# A helical minibinder against a Thioclava globin domain

A surface that mixes nonpolar side chains with carboxylates poses a chemical problem: a binder has to push water off the first without leaving the second buried and unpaired. The target here, a globin domain-containing protein from Thioclava, presents that mixture across several helices and their adjoining loops.

Target sequence: MTITEPLLPAERAARVKASAARLDFEDPSLFRDAFARLFAVHPELDQVLPNSEGGQQLKYAAMMEVILSTLDPPEEQELELPGLGQMHVLFGAEPDYYTWLSEAVIAGLAAKLGDHWTPELAADWAELFSLVSAQMMAGAAALEDQL

The starting design is a 92-residue minibinder that meets the target with its second and third helices.

Starting sequence: SKKEKREKIENIILKVKKELKKPMDEEELKKAKKIVQDQAKILIWLIKDPNNTEEDKKENKKLAHLMYPVFGLIQLLIVRKDKEKREKKKNQ

Folding the sequences together gives this model.
């Protein structure tokens, strides 16, 4: 399935992009506390996330860059969220894992953005991650049907 | 054998990883993506074998950790090349 329009309406996408511009996704401290709590509560996620050790900030930054690209998808290129979902099958990812991960990421964003974090912005990010997760799970399901 | 299939996967992924150290155009990146996706399908089939030993599970997981970052990098580079193309058209 090719996505030819942004996952969020223009006003919501603009708020998300503006908030993301305030962040340095290569900063290891951005999600450190939120992910530490996540892995303490759900240690099985260590099997799904490719590496929770130091030096992984580039992987998180890369994932966020791909997710944010859904807000300006190319007209001529297939959006690759289903492909990322297929790769997560390698680790046994489950629907609950996407929810837990998105909540942890959102908590990290909220902590870092401080007073810029509004209920409206929180809803924008939550919807983005919900739609992204749905696309990834659709790709995983399509791959399993092929096997 | 399963060991032979894993070695073949590993060799292919390491070759792609080495190629990614040099600049690649969008067509080359899409070909690399397809190669990795095809290897991922084989690896998923290996992971789902009900007769896997504990050693098989360990080796499959090791390959998954090798393969995932390579695919992620390819995706990132494709996104960046498309962004560059769109910015050039916008400025023209």
């Amino acid at each position: 399935m090719t996505i030819t329009e942004p996952l969020l309406p223009a006003e919501r996408a603009a708020r998300v992009k503006a908030s993301a511009a305030r962040l340095d996704f290569e900063d290891p401290s951005l999600f450190r506390d939120a992910f530490a709590r996540l892995f303490a509560v759900h240690p099985e996620l260590d099997q799904v996330l490719p590496n929770s050790e130091g030096g992984q900030q580039l992987k998180y930054a890369a994932m966020m860059e791909v997710i944010l690209s859904t807000l300006d998808p190319p007209e001529e290129q297939e959006l690759e969220l289903p492909g990322l979902g297929q790769m997560h099958v390698l680790f046994g990812a489950e629907p609950d894992y996407y929810t837990w991960l998105s909540e942890a990421v959102i908590a990290g964003l909220a902590a870092k953005l401080g007073d810029h974090w509004t209920p409206e912005l929180a809803a924008d990010w939550a919807e983005l991650f919900s739609l992204v997760s749905a696309q990834m799970m659709a790709g995983a399901a399509a791959l399993e049907d092929q096997l | 054998s399963k060991k032979e299939k894993r070695e073949k996967i590993e060799n292919i992924i390491l070759k792609v990883k080495k190629e990614l150290k040099k600049p690649m155009d969008e067509e080359e990146l899409k070909k690399a993506k397809k190669i990795v996706q095809d290897q991922a399908k084989i690896l998923i089939w290996l992971i789902k074998d009900p007769n896997n030993t504990e050693e098989d599970k360990k080796e499959n997981k090791k390959l998954a950790h090798l393969m995932y970052p390579v695919f992620g990098l390819i995706q990132l580079l494709i996104v960046r090349k498309d962004k560059e193309k769109r910015e050039k058209k916008k400025n023209q």

All structures and binding effects below come from computed models of the complex, not from measurements. Each variant is built on the best design so far, called the reference, and compared with it.

## Helix 2 and the nonpolar patch

Let's talk about I44F with Q75H, a pair predicted to hurt binding. In the reference, Ile44 on binder helix 2 nestles among target Val89, Leu90, Leu143 and Leu147, while Gln75 on helix 3 only grazes target Glu80 and Leu84. The variant cannot be placed reliably on the target. A phenyl ring may crowd the space that isoleucine fills, but either mutation could be responsible.

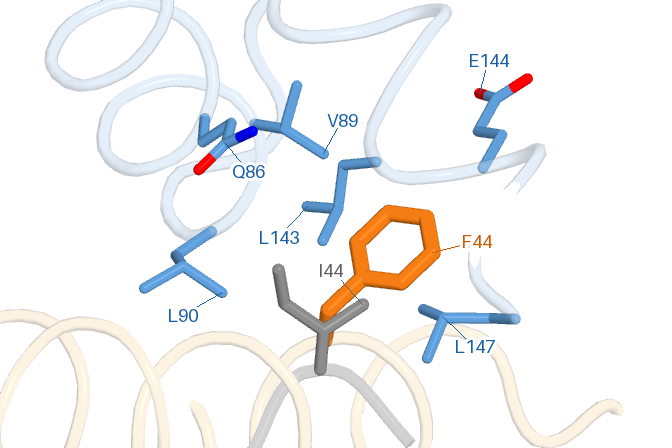
I44F, with the old side chain in gray, the new one in orange, and target residues including Val89, Leu90, Leu143 and Leu147 in blue. Dashes in these pictures mark polar contacts in a single prediction; the discussion ignores those that don't recur across predictions.

The V36M variant loses predicted affinity. Binder Val36, also on helix 2, makes only glancing contact with target Met87, and with methionine there the model finds no dependable binding arrangement. The longer chain might disturb nearby packing, though so faint a contact explains little.

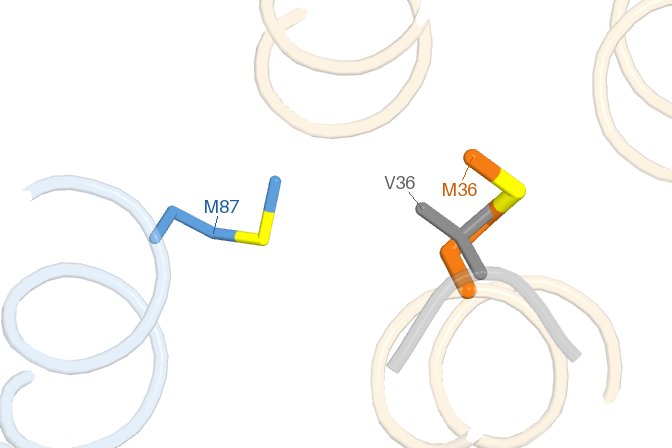
V36M on the binder, beside target Met87.

The modelled affinity of L43S seems lower than that of the reference. Leu43 on binder helix 2 rests against target Leu90, whereas the serine variant's position on the target is uncertain. Serine is short and polar, so it probably cannot cover that leucine as another hydrocarbon side chain does.

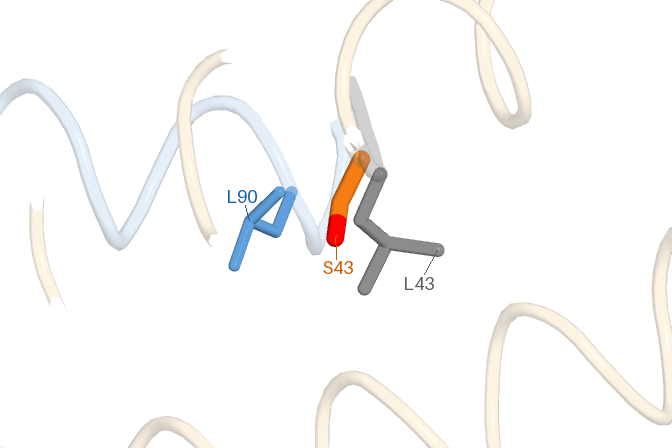
L43S on the binder, with target Leu90.

## The acidic loop

On prediction, D82R counts as affinity-enhancing. Asp82, toward the end of binder helix 3, lies against target Pro74 and Gln77. Arginine instead lies along target Glu78 and hydrogen-bonds to its backbone. A long, positive hydrogen-bond donor plausibly suits this acidic stretch better than another carboxylate. Although binder Lys33 loses its packing and salt bridge with target Glu80, D82R is carried into the reference.

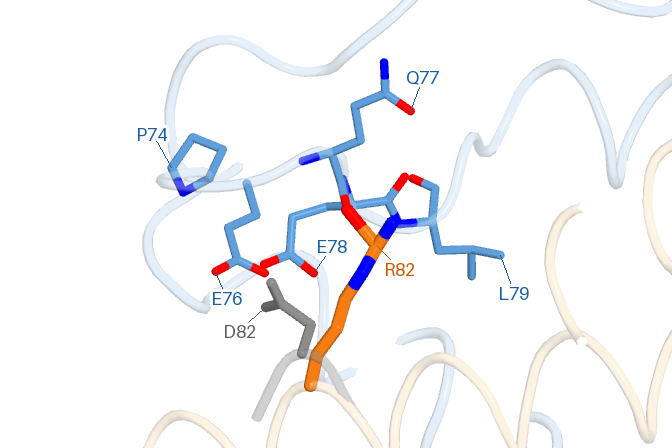
D82R, with target Pro74, Glu76, Gln77, Glu78 and Leu79.

Now take R82I, which is expected to hurt binding. Isoleucine at this binder position touches target Glu76 and Glu78, but its side chain cannot supply arginine's charge or hydrogen bond, the likely source of the loss. Target Glu78 also gains a salt bridge to binder Lys30 and a like-charged neighbour in binder Glu26. Arg82 stays.

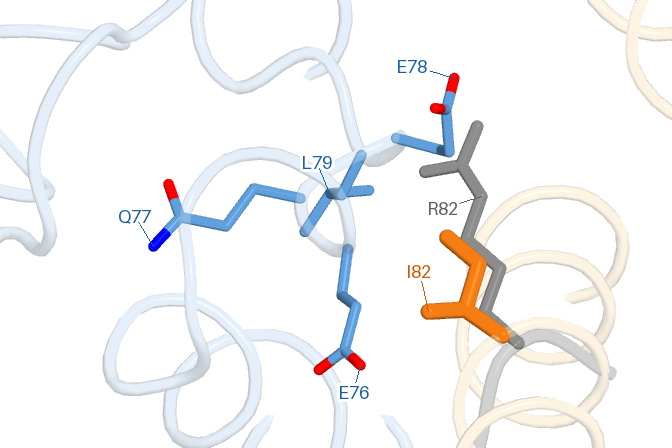
R82I beside the target stretch from Glu76 to Leu79.

## Along helix 3

The variant combining A64Q and L76F loses a great deal of predicted affinity. In the reference, binder Ala64 sits against target Phe91, and binder Leu76 against target Ala62 and Glu65. No convincing complex emerges for the variant. Both mutations add bulk to the contact face of helix 3, so crowding is plausible, but their effects cannot be separated.

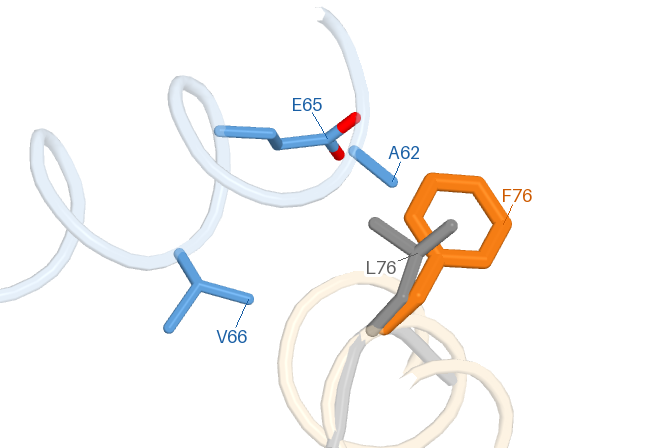
L76F near target Ala62, Glu65 and Val66, with the variant laid onto the earlier design's pose.

With F71Q and R80K together, computed affinity appears far lower than the reference's. Binder Phe71 covers target Gly83, Leu84 and Met87, while binder Arg80 lies against target Glu65 and forms a salt bridge with it. The variant has no well-defined binding mode. Lysine keeps the charge whereas glutamine gives up a broad nonpolar ring, so I suspect F71Q more, though neither is tested alone.

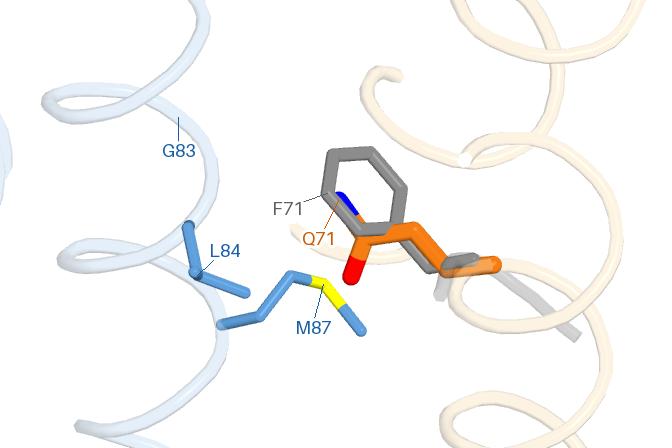
F71Q, with target Gly83, Leu84 and Met87.

The computed verdict on A64V is affinity-reducing. Binder Ala64 touches target Phe91, and valine reaches both Phe91 and Leu90. That looks like better packing, so the contacts alone do not explain the result. Valine's branched side chain may fit awkwardly in a close junction, and it is also less favorable in a helix than alanine.

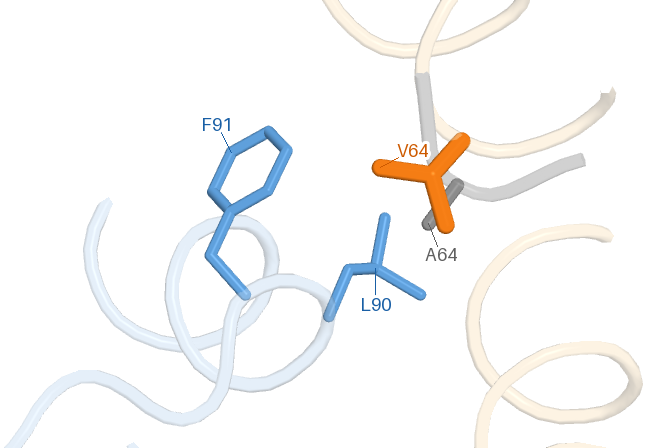
A64V next to target Leu90 and Phe91.

Consider Y68L, which hurts binding in the model. Binder Tyr68 lies against target Met87, His88 and Phe91, and hydrogen-bonds to His88. Leucine keeps those neighbours and adds target Pro50, while binder Lys30 gains a hydrogen bond to target Gln77. These additions apparently do not make up for losing the aromatic ring and its bond to the histidine.

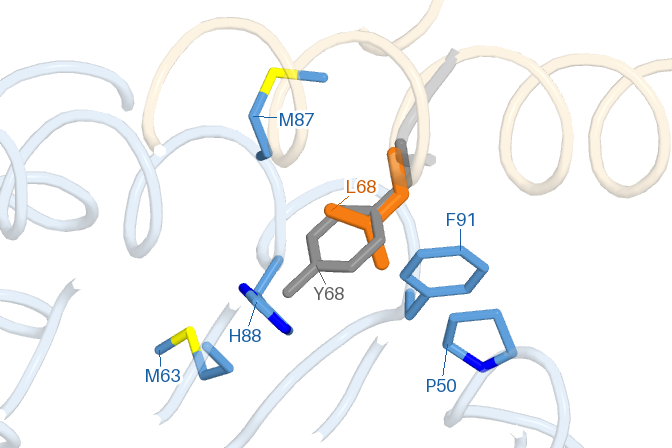
Y68L among target Pro50, Met63, Met87, His88 and Phe91.

## The helix 2 rim and the helix 3 face

The K30E variant suffers a large drop in predicted affinity. Lys30, on binder helix 2, has no persistent target contact in this reference, and the variant cannot be docked with confidence, so no specific lost contact accounts for it. In other models, however, this lysine reaches target Gln77 or Glu78. Reversing its charge may set up repulsion with that acidic loop.

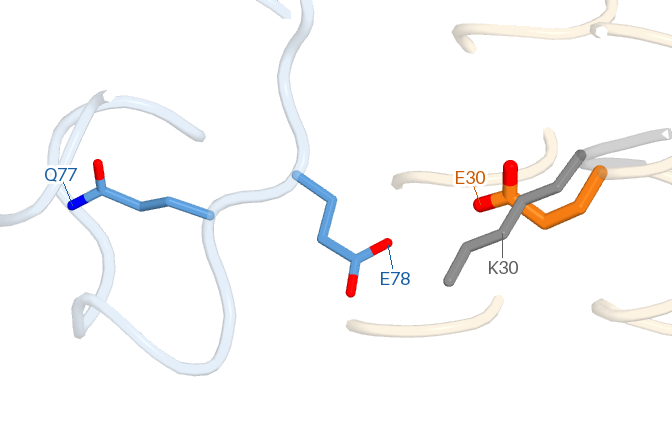
K30E, with target Gln77 and Glu78.

For L76D, modelled affinity looks far lower than that of the reference. Leu76 on binder helix 3 leans on target Ala62 and Glu65, and with aspartate the complex becomes uncertain. The mutation removes nonpolar surface and would put a carboxylate beside the target's glutamate, probably costing both packing and electrostatic compatibility.

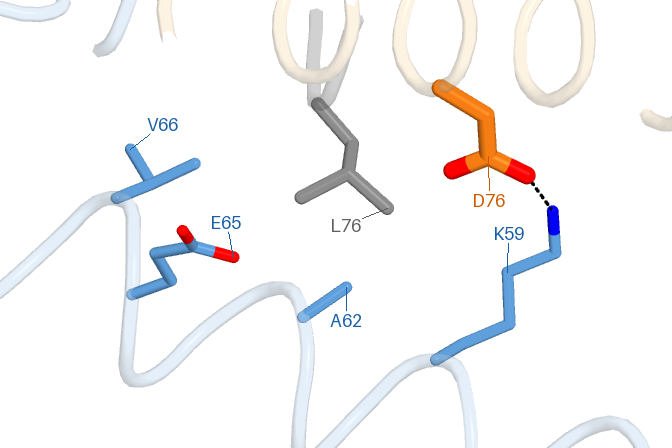
L76D, with target Lys59, Ala62, Glu65 and Val66.

The prediction marks A64I with H65W as strongly affinity-reducing. Binder Ala64 and His65 both touch target Phe91 in the reference, and enlarging them together leaves no trustworthy placement. Overfilling the space around that ring would fit the earlier A64V result, although the tryptophan's share is unknown.

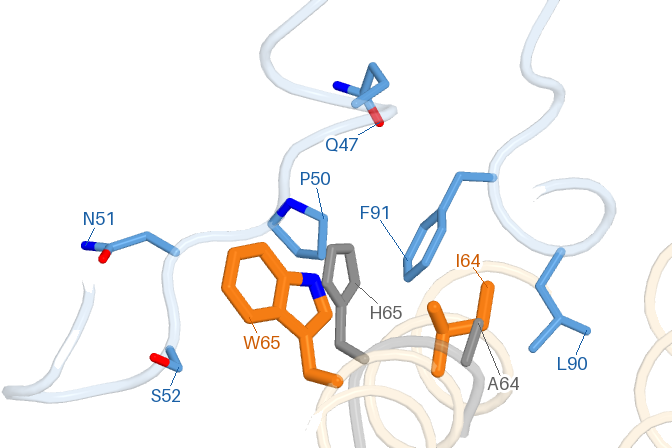
A64I and H65W, with target residues including Pro50, Asn51, Leu90 and Phe91.

Let's turn to G72L, which is predicted to help binding greatly. Gly72 on binder helix 3 has no lasting contact with the target, whereas leucine reaches target Lys59, Ala62 and Met63. Binder His65 also comes against target Asn51 and hydrogen-bonds to its backbone. Leucine probably fills a gap between the proteins, and replacing a flexible glycine may steady the helix too. The reference now carries D82R and G72L.

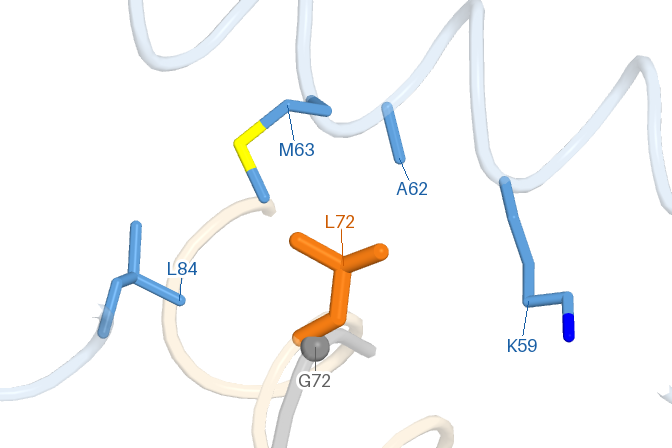
G72L, with target Lys59, Ala62, Met63 and Leu84.

## The target's tail and the Pro50 loop

The W45K variant roughly keeps its predicted affinity. Trp45 on binder helix 2 has no consistent partner on the target, while lysine touches Leu147 at the target's C terminus. Elsewhere, binder Arg82 gains a salt bridge to target Glu80. These contacts bring no clear benefit, perhaps because they remain exposed to water, and the mutation is not kept.

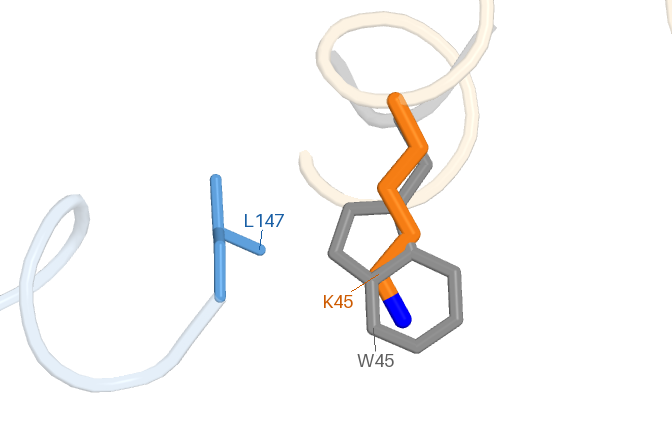
W45K beside target Leu147.

Seemingly, H65D leaves computed affinity about the same as the reference's. His65 on binder helix 3 contacts target Pro50, Asn51 and Phe91, with a hydrogen bond to the Asn51 backbone, whereas aspartate merely brushes them. Meanwhile target Glu80 gains packing from binder Gln75 and a salt bridge from binder Arg82. Either the histidine contributes little or these gains offset its loss. The reference is unchanged.

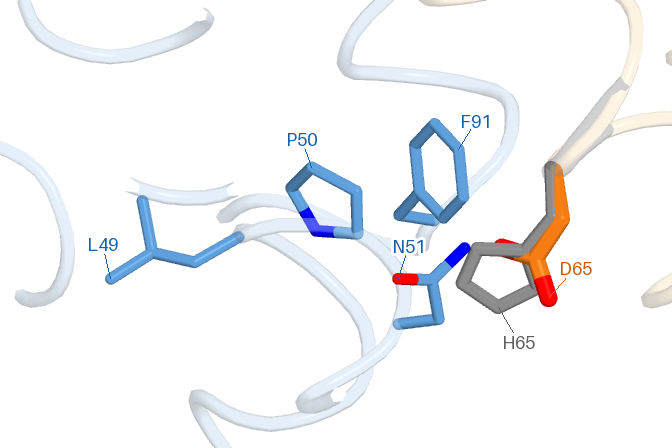
H65D, with target Leu49, Pro50, Asn51 and Phe91.

## Around target Glu80 and Glu144

K48R with Q75A reads as affinity-enhancing in the prediction. On binder helix 2, arginine preserves Lys48's salt bridge to target Glu144 but not its contact with Leu147. On helix 3, Gln75 lies against target Leu84, while alanine touches Glu80 instead. Binder Leu72 now reaches target Leu84, binder Ile78 meets target Glu80, and binder Gln37 hydrogen-bonds to target Gln86. The smaller residue may let its neighbours settle closer, but neither mutation can take sole credit. Both enter the reference.

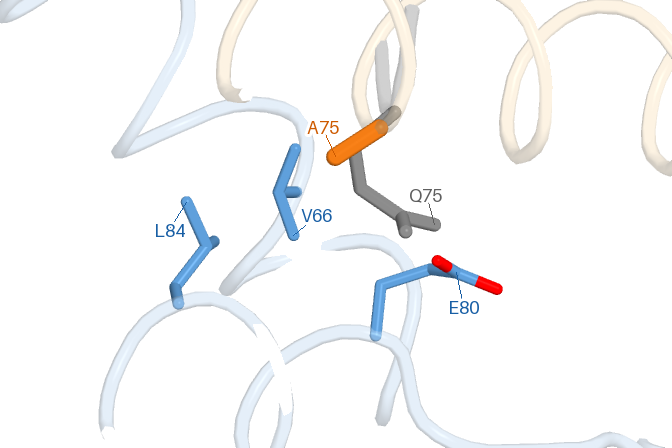
Q75A, with target Val66, Glu80 and Leu84.

Let's look at A75D, which leaves predicted binding about unchanged. Like alanine, the binder's aspartate touches target Glu80, but it brings like charges together. Binder Ile44, Leu72 and Ile78 lose their contacts with target Leu147, Leu84 and Glu80, respectively, while binder Arg82 gains a hydrogen bond to target Gln77. These contacts do not readily explain the tolerance. Ala75 stays.

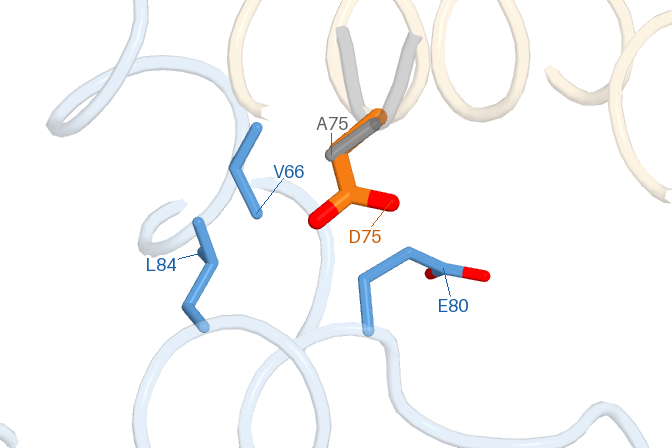
A75D near target Val66, Glu80 and Leu84.

The A75K variant loses affinity in the model. The binder's lysine forms a salt bridge with target Glu80, hydrogen-bonds to its backbone, and lies against both it and Leu84. On helix 2, however, binder Gln37 and Lys41 lose their hydrogen bonds to target Gln86 and Gln146, and binder Ile44 leaves target Leu147. Accommodating the long side chain may shift the binder, so that an attractive local pairing costs more elsewhere.

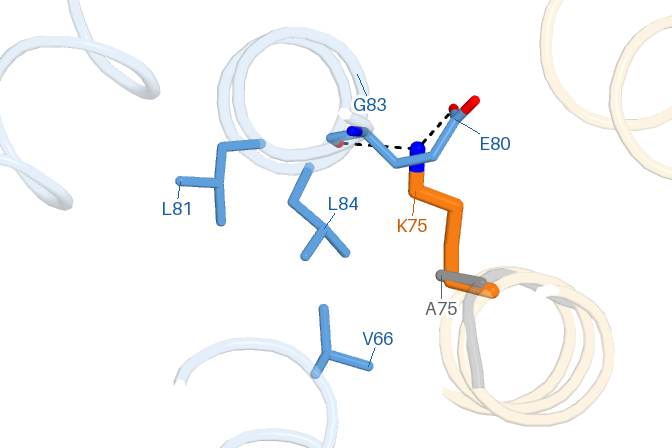
A75K, with target Val66, Glu80, Leu81, Gly83 and Leu84.

## The whole interface

The best design overall carries K48R, G72L, Q75A and D82R. It is predicted to bind far better than the start, and its interface is modelled with confidence.

Final sequence: SKKEKREKIENIILKVKKELKKPMDEEELKKAKKIVQDQAKILIWLIRDPNNTEEDKKENKKLAHLMYPVFLLIALLIVRKRKEKREKKKNQ

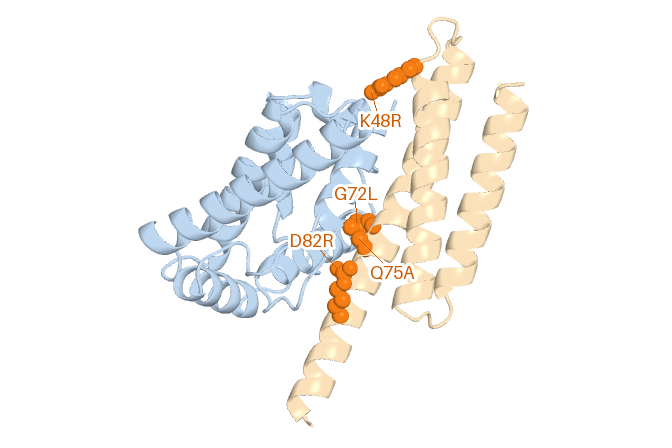
The final complex, with the target in pale blue, the binder in pale orange, and side chains that differ from the start as orange spheres.

The predictions favor a closely fitted nonpolar face spanning both binder helices. On helix 2, Leu43, Ile44 and Ile47 gather around target Leu90. On helix 3, Tyr68 offers a ring and a hydrogen bond to target His88, Phe71 covers target Gly83, Leu84 and Met87, and Leu72 and Leu76 meet the target helix bearing Ala62. Single mutations support the choices at binder positions 43, 68, 72 and 76, while the rest depend on modelled contacts or paired mutations.

Around that face, the models favor positive binder residues near target acids: Arg82 by Glu78 and Glu80, and Lys30 near the same loop. Binder Arg48, Arg80 and Arg86 add salt bridges to target Glu144, Glu65 and Asp72, though their individual worth is untested. Alanine suits binder positions 64 and 75, with aspartate also tolerated at 75, and positions 45 and 65 each accept the charged residue tried.

The predictions argue against small polar replacements for the binder's interface leucines, acids at positions 30, 76 and 82, extra bulk at 36 and 64, and lysine at 75. They favor an added contact only when the rest of the interface can accommodate it.